Fitting an antibody Fv to a SWIB/MDM2 domain

The chemical problem at this site is that exposed aromatic and aliphatic side chains sit among charged and polar ones, across both helices and loops. A binder has to cover the oily parts without stranding the neighboring charges away from water or a partner. The target was a SWIB/MDM2 domain-containing protein from Sphingomonadales, and the binder was an antibody Fv.

Target sequence: MAKQVKVDKTNPDAVHQQIEVSPELAAVVGEGPMARGEVVSKIWDYIRKHKLQAEDDGREIEPDETLAKVVGDKRLSMFQMTAKVNAHIRSPGQEGGGKR

Starting Fv: VH: QVQLVQSGAEVKKPGSSVKVSCKASGYTSTALIIHWVRQAPGQGLEWMGVISVSRGVADYNQRFKGRVTITADESTSTAYMELSSLRSEDTAVYYCARYDLEVLTLAYWGQGTLVTVSS VL: DIVMTQTPLSLSVTPGQPASISCRSSRSLLDDNGTNILHWYLQKPGQSPQLLIYKASNRFIGVPDRFSGSGSGTDFTLKISRVEAEDVGVYYCSQNLDGRYTFGQGTKLEIK

Modelled complex:
Amino acid sequence: MAKQVKVDKTNPDAVHQQIEVSPELAAVVGEGPMARGEVVSKIWDYIRKHKLQAEDDGREIEPDETLAKVVGDKRLSMFQMTAKVNAHIRSPGQEGGGKR
Amino acid sequence: QVQLVQSGAEVKKPGSSVKVSCKASGYTSTALIIHWVRQAPGQGLEWMGVISVSRGVADYNQRFKGRVTITADESTSTAYMELSSLRSEDTAVYYCARYDLEVLTLAYWGQGTLVTVSS
Amino acid sequence: DIVMTQTPLSLSVTPGQPASISCRSSRSLLDDNGTNILHWYLQKPGQSPQLLIYKASNRFIGVPDRFSGSGSGTDFTLKISRVEAEDVGVYYCSQNLDGRYTFGQGTKLEIK
């Protein structure tokens, strides 16, 4: 692994950064490239369309088979999903280096 | 330039409530996730909870036993933390911090809001 | 709750000398993807905490290369190769494996 790309969150375009998605994530959000914020929005569109929010707690998600390939098959909170989704995103210039 | 600006210091009596605001400046609210962390004088950091500003969904540290309520106004990119039934032990600096989706932690912090609870 | 334990809780370092801080968690901080959800912050006197190291070993933007993080699972280390006067403050490790944070007790670094 040569160089880790440091994230510059002072850049107002960070959420608009064009990124690539894994095949598993693409089954949920569509093919990339797309903005990082677009991934978030499309995941929520998928969750709502397929009624994956738990009936007893709308903060919790019960993944279907397709979403489970990204976030695992266990019920999880929306705050637990962010790290799992990030593992399926490839930022520009991310090559042969660090995992995930 | 992500900046988080919090409301000013407050002096409160025991049994009352305080509501601290945290305004995010920047160009998006779609992925804005704000955490609240407090620090009593001379002490370490204690996580209080989190909100997704765009979704209005919050989660809490159960140690506060339902005394904390975290809300947001998406149109102003502002999060709020309200702590009720204040005790002297709640005297602390209250920080908001922005979760970054790429680094997976609190990359940017507000300036802190001192809340003093005294008779 | 995942308990985060730092050692030492205080250290005093001659300028130009190295410093090392240990952080241990009560359970593994590896997520399902093999990422350590462990981070280091510095709180300088009178300031808000600032991110130094994320995911155990990655320097945040603007952090000098004299700071490095290492470790995996339950045992993590922050190293400063040559301490400078601006490095004084309290260092915290933290985890947010399940989206909820716990922090170490803090390590106060002073110049002697």

Every structure and binding effect here was computed, not measured. Binder residues are labeled heavy or light, and numbering runs sequentially along each chain rather than by an antibody scheme. The parent sequence means the best design at the time of each step.

Step 1. Heavy V57I added one carbon to a CDR-H2 valine that rested against target R59 and M78. As a variant of the parent sequence, it was predicted to be a stronger binder. The isoleucine kept both contacts and also reached target W44 and F79, although heavy R55 lost its contact with target M78. The longer branch probably covered more of the hydrophobic patch. The replacement was carried forward.

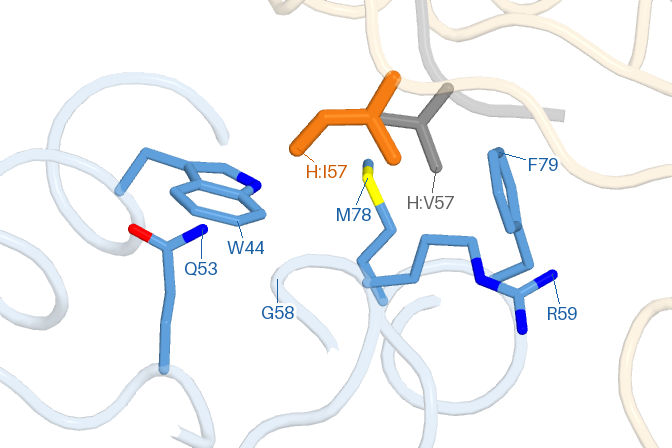
Heavy V57I, with the old side chain gray, the new one orange, and target residues including W44, R59, M78 and F79 blue. The close-ups each come from a single predicted structure, whose polar contacts are dashed; only those that persist from model to model count as bonds in the text.

Step 2. Heavy D59P/light F60D changed a CDR-H2 aspartate that formed a salt bridge with target R59 and touched target F79, plus a CDR-L2 phenylalanine with no consistent contact. Taken together, the pair appeared to disfavor predicted binding severely. No reliable bound structure emerged. Proline would remove the charge pairing and might distort the backbone, but the light replacement could have contributed too.

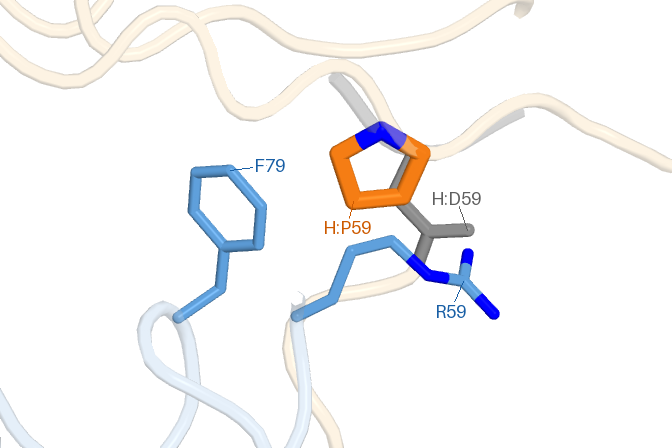
Heavy D59P, overlaid on the earlier design's pose, with target R59 and F79.

Step 3. Heavy A58G/Y108R replaced a CDR-H2 alanine that grazed target R59 and F79, and a CDR-H3 tyrosine then lacking any stable contact. Binding-wise, the variant was predicted to be impaired. Glycine grazed the same residues and arginine found no lasting partner, so the contacts did not explain the decline. Extra backbone flexibility from glycine was one possibility. Neither replacement was kept.

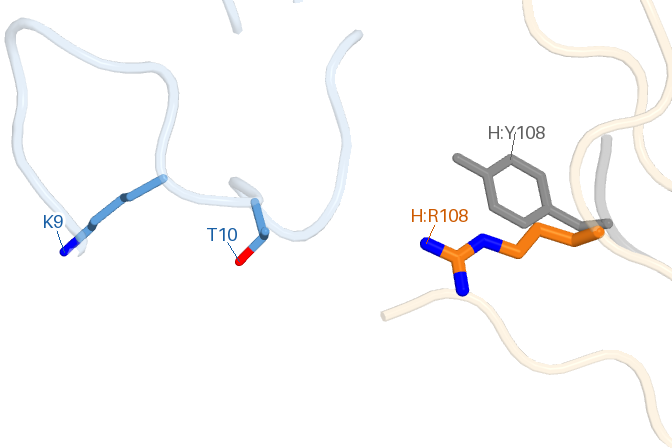
Heavy Y108R with target K9 and T10.

Step 4. Heavy V103D put a negative charge in CDR-H3, where the valine had no regular contact with the target. The binder bearing it was expected to stick worse than the parent sequence. The new aspartate and heavy D100 both formed salt bridges with target K9, and heavy Y108 leaned on that lysine, but the binding orientation shifted. The new pairings apparently did not repay the cost of moving, and valine stayed.

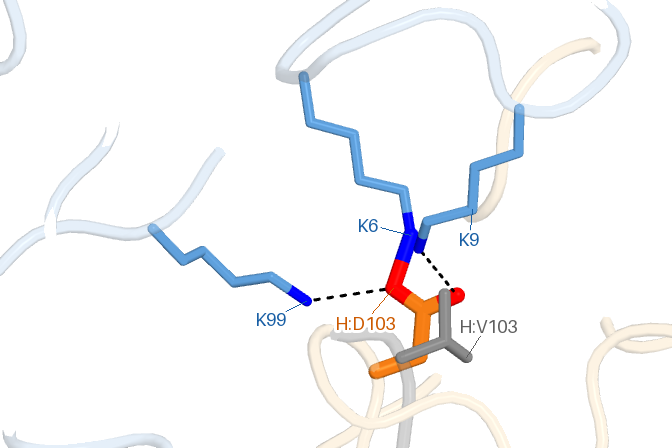
Heavy V103D with target K6, K9 and K99.

Step 5. Heavy S29D/S52F replaced a CDR-H1 serine that brushed target V15 and H16, and a CDR-H2 serine lying against target M78 and F79. In terms of modelled binding, the pair made the binder superior to the parent sequence. Heavy F52 spanned target V40, W44, M78 and F79, while heavy D29 and A31 met target G37 and heavy R55 gained a salt bridge with target D45. The ring plausibly covered nonpolar surface beyond serine's reach, though this step alone could not divide the credit. Both replacements were carried forward.

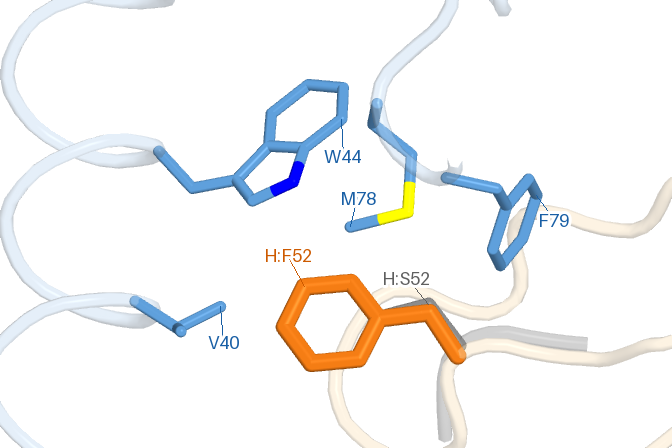
Heavy S52F with target V40, W44, M78 and F79.

Step 6. Light N33P/G99M altered a CDR-L1 asparagine resting on target A87 and a CDR-L3 glycine that skimmed target F79 and Q80. This variant of the parent sequence was predicted to be a much weaker binder. Proline still touched target A87, and methionine reached target F79 and T82. However, heavy Y99 lost its hydrogen bond and packing with target T82, and heavy T30 lost its hydrogen bond to target S41. Methionine may have crowded out the tyrosine, or proline may have strained its own loop.

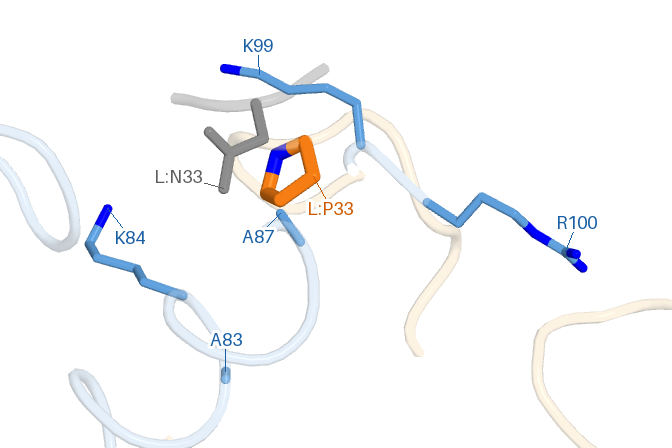
Light N33P with target A83, K84 and A87.

Step 7. Heavy D29E/A31L enlarged two CDR-H1 residues that sat against target G37, with the alanine also touching target V40. As a pair, they appeared to disfavor computed binding. Glutamate made no consistent contact, and leucine kept only target V40. Contacts appeared elsewhere with target D13 and V15, but heavy T30 lost its hydrogen bond to target S41 and heavy E102 its salt bridge with target R36. The added bulk probably spoiled a close fit against the helix. Both were dropped.

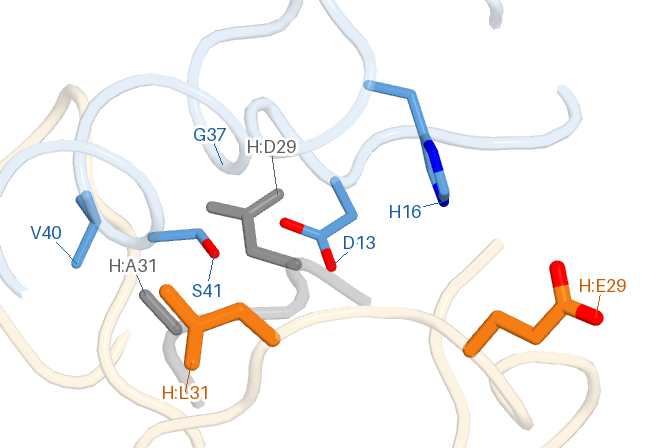
Heavy D29E/A31L with target D13, H16, G37, V40 and S41.

Step 8. Heavy V50L/light D98N changed a CDR-H2 valine touching target F79 and a CDR-L3 aspartate touching target Q80. Predicted binding was badly impaired, and the complex could not be modelled with confidence. Leucine might have crowded the target's ring, or the lost negative charge might have mattered, but there were no contacts to decide between these ideas.

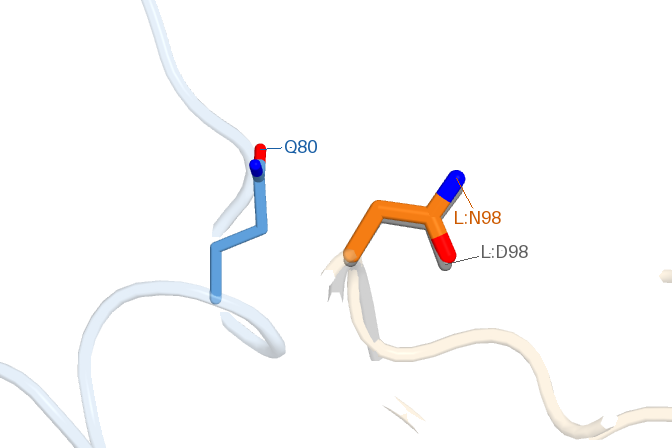
Light D98N, overlaid on the earlier design's pose, with target Q80.

Step 9. Heavy L101M/light I37S replaced a CDR-H3 leucine nestled among target R36, V40 and T82, and a CDR-L1 isoleucine just reaching target A83. The binder bearing both was computed to stick worse than the parent sequence. Methionine retained the leucine's partners, whereas serine had no lasting contact. Losing nonpolar cover over target A83 was a plausible cause, as was methionine's greater flexibility. The parent sequence stood.

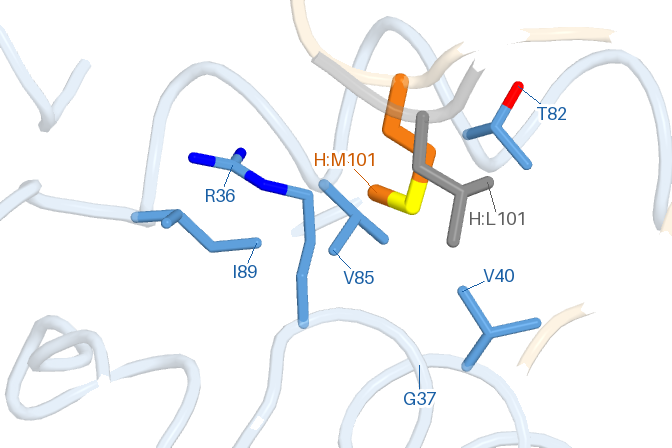
Heavy L101M with target R36, G37, V40 and T82.

Step 10. Light N33A/S57Q shortened the CDR-L1 asparagine on target A87 and lengthened a CDR-L2 serine that had no stable contact. For predicted binding, this left the binder roughly on par with the parent sequence. Alanine only brushed target A87, and glutamine gained no partner. The asparagine's contact therefore seemed to contribute little. Neither replacement was adopted.

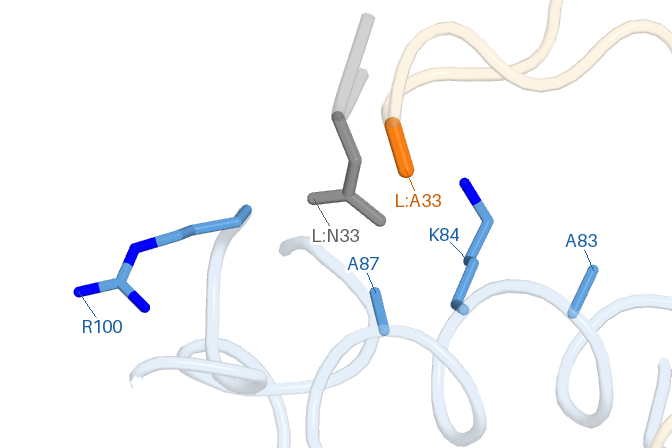
Light N33A with target A83, K84, A87 and R100.

Step 11. Light G99R placed a long, positive side chain at the CDR-L3 glycine that skimmed target F79 and Q80. Relative to the parent sequence, it was predicted to be a far weaker binder, with no dependable bound arrangement. Here the loss belonged to a single replacement. Together with step 6, it suggested little room for a large side chain, although the charge or a need for glycine's backbone freedom could also have mattered.

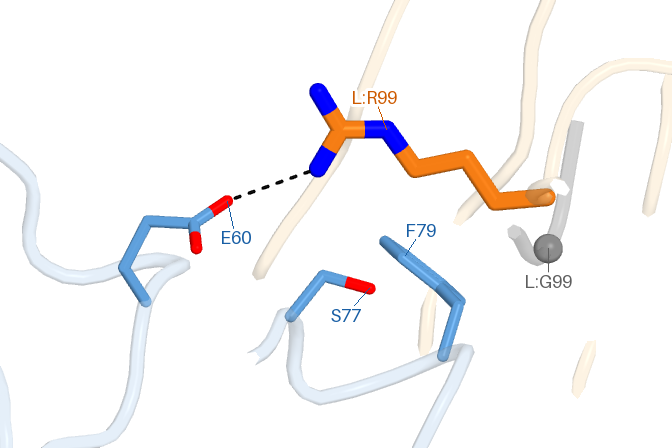
Light G99R with target E60, S77 and F79.

Step 12. Heavy F52S restored the original serine in place of the ring touching target V40, W44, M78 and F79. Taken on its own, it appeared to disfavor modelled binding. Serine held only target M78 and F79. Heavy T30, A31 and R55 also lost their respective interactions with target S41, G37 and D45. Because heavy D29 remained, this isolated a benefit of phenylalanine, which probably both covered the patch and helped seat its neighbors. Phenylalanine was retained.

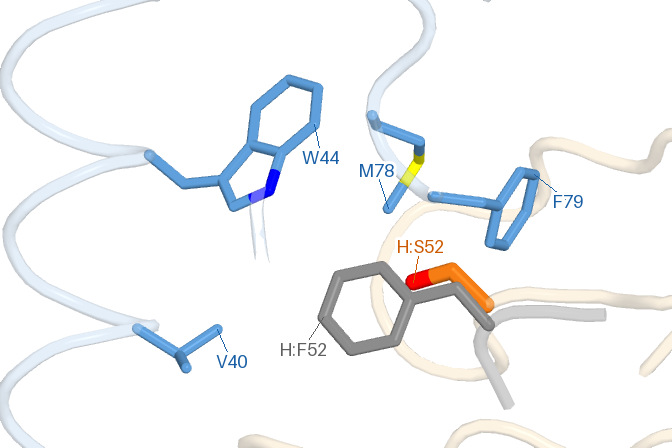
Heavy F52S with target V40, W44, M78 and F79.

Step 13. Heavy A58L/light G99R enlarged two small residues bordering target F79, the alanine also grazing target R59 and the glycine target Q80. Binding-wise, the variant was predicted to be severely impaired, and no trustworthy complex resulted. Light G99R had behaved similarly alone, so it could account for the loss, leaving the leucine's effect unknown.

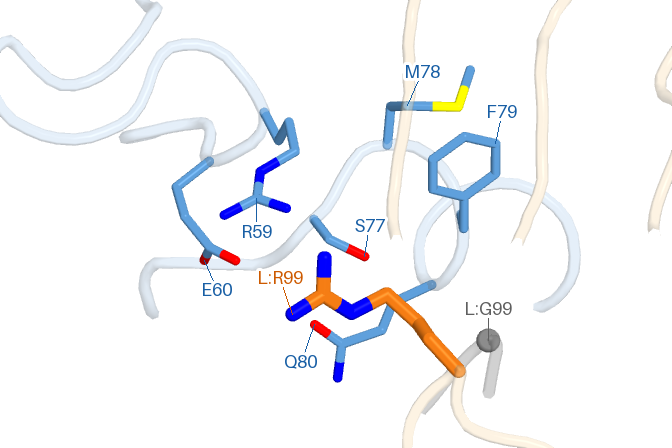
Light G99R, overlaid on the earlier design's pose, with target R59, E60, F79 and Q80.

Step 14. Heavy F52R/I57V changed the CDR-H2 ring lying on target V40, W44, M78 and F79, and the isoleucine touching target W44, R59 and F79. The binder bearing them was expected to stick far worse than the parent sequence. It could not be placed reliably on the target. Putting a charge against the hydrophobic patch while trimming the adjacent packing was the likely trouble, though the two effects were not separated.

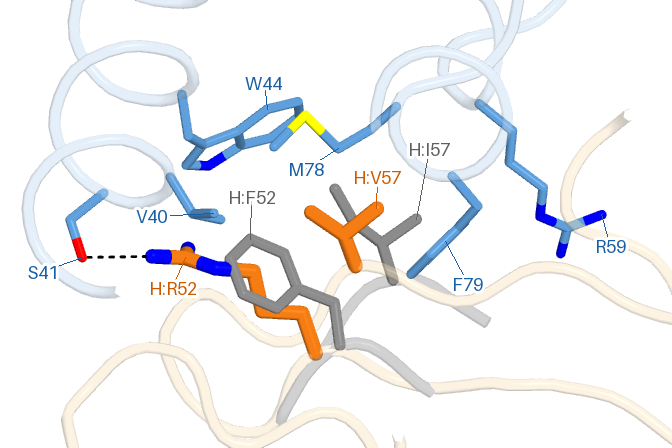
Heavy F52R/I57V with target V40, W44, R59, M78 and F79.

Step 15. Heavy I33L/light I37L moved the branch point in two isoleucines, one in CDR-H1 against target F79 and one in CDR-L1 just reaching target A83. In terms of computed binding, the result was superior to the parent sequence. Light L37 settled onto target A83, while heavy L33 only grazed target F79 and T82. Heavy I57 lost its packing with target R59, as did light D98 with target Q80. Better cover of target A83 would fit step 9, but neither leucine was tested alone. Both were carried forward.

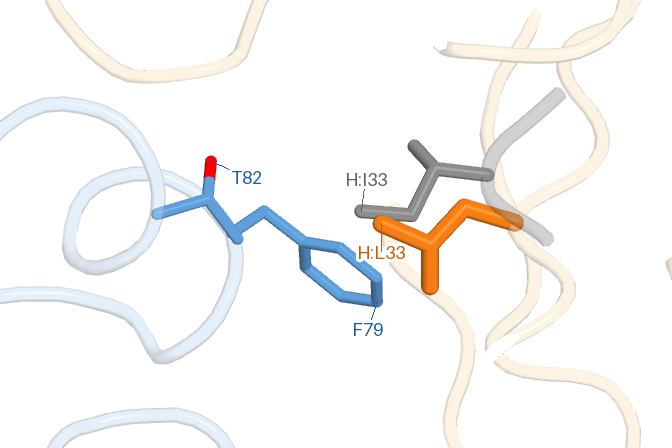
Heavy I33L with target F79 and T82.

Step 16. Heavy L104I reshaped a CDR-H3 side chain resting on target A83 and N86. As a variant of the parent sequence, it was predicted to be about equally effective. Isoleucine kept both partners, heavy L101 and E102 gained backbone hydrogen bonds to target N86, and heavy I57 regained target R59. Those additions brought no clear advantage, and either branched shape seemed adequate here. Leucine stayed.

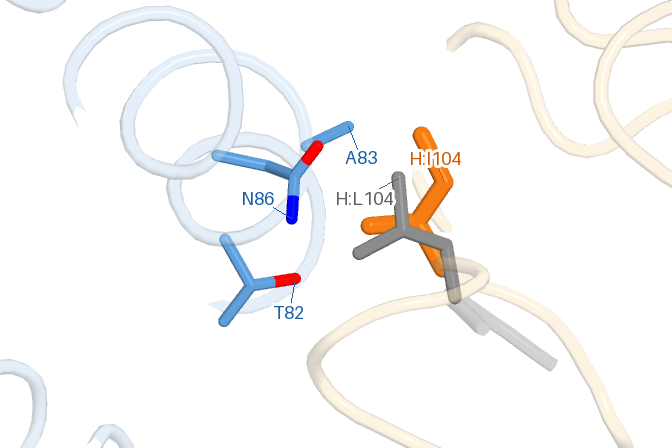
Heavy L104I with target T82, A83 and N86.

Step 17. Heavy Y27D replaced a CDR-H1 tyrosine in glancing contact with target D13, V15 and H16. By itself, it appeared roughly neutral for predicted binding. Aspartate formed a hydrogen bond to target H16, but at this edge of the interface, competition from water may have left little net gain. It was not carried forward.

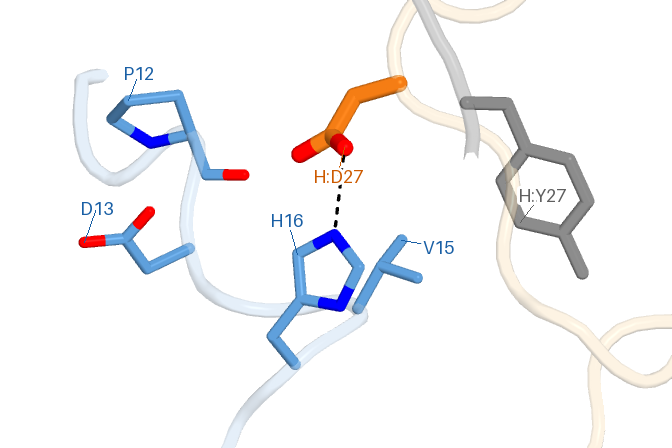
Heavy Y27D with target P12, D13, V15 and H16.

The best design overall came from step 15 and carried heavy S29D/I33L/S52F/V57I with light I37L. It was predicted to bind far better than the starting Fv, with a confidently modelled interface.

Final Fv: VH: QVQLVQSGAEVKKPGSSVKVSCKASGYTDTALLIHWVRQAPGQGLEWMGVIFVSRGIADYNQRFKGRVTITADESTSTAYMELSSLRSEDTAVYYCARYDLEVLTLAYWGQGTLVTVSS VL: DIVMTQTPLSLSVTPGQPASISCRSSRSLLDDNGTNLLHWYLQKPGQSPQLLIYKASNRFIGVPDRFSGSGSGTDFTLKISRVEAEDVGVYYCSQNLDGRYTFGQGTKLEIK

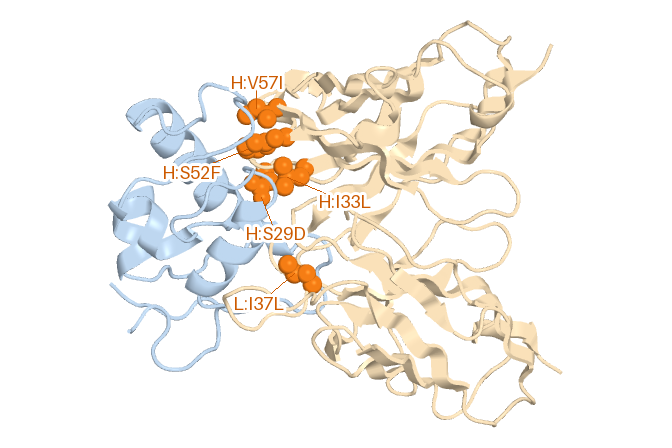
The whole final complex, with the target pale blue, the binder pale orange, and side chains differing from the start as orange spheres.

For this target, the predictions favor hydrophobic cover over its V40, W44, M78 and F79, supplied by an aromatic ring at heavy 52, isoleucine at heavy 57 and valine at heavy 50. They also favor branched nonpolar residues nearby: leucine at heavy 101 against target R36, V40 and T82, and leucine at light 37 with leucine or isoleucine at heavy 104 against target A83.

Around that core, the favored model hydrogen-bonds heavy T30 to target S41 and heavy Y99 to target T82. Its salt bridges join heavy R55, R98 and E102 to target D45, D13 and R36, respectively, and light D32 to target K84. Heavy 27 and light 33 each tolerated a smaller residue.

The predictions argue most directly against arginine in place of light G99, serine at heavy 52 and aspartate at heavy 103. Paired replacements add less certain warnings against charge at heavy 52, extra bulk at heavy 29 and 31, and proline at heavy 59 or light 33. Overall, they favor a close nonpolar fit that preserves the surrounding polar contacts over simply adding hydrogen bonds or salt bridges.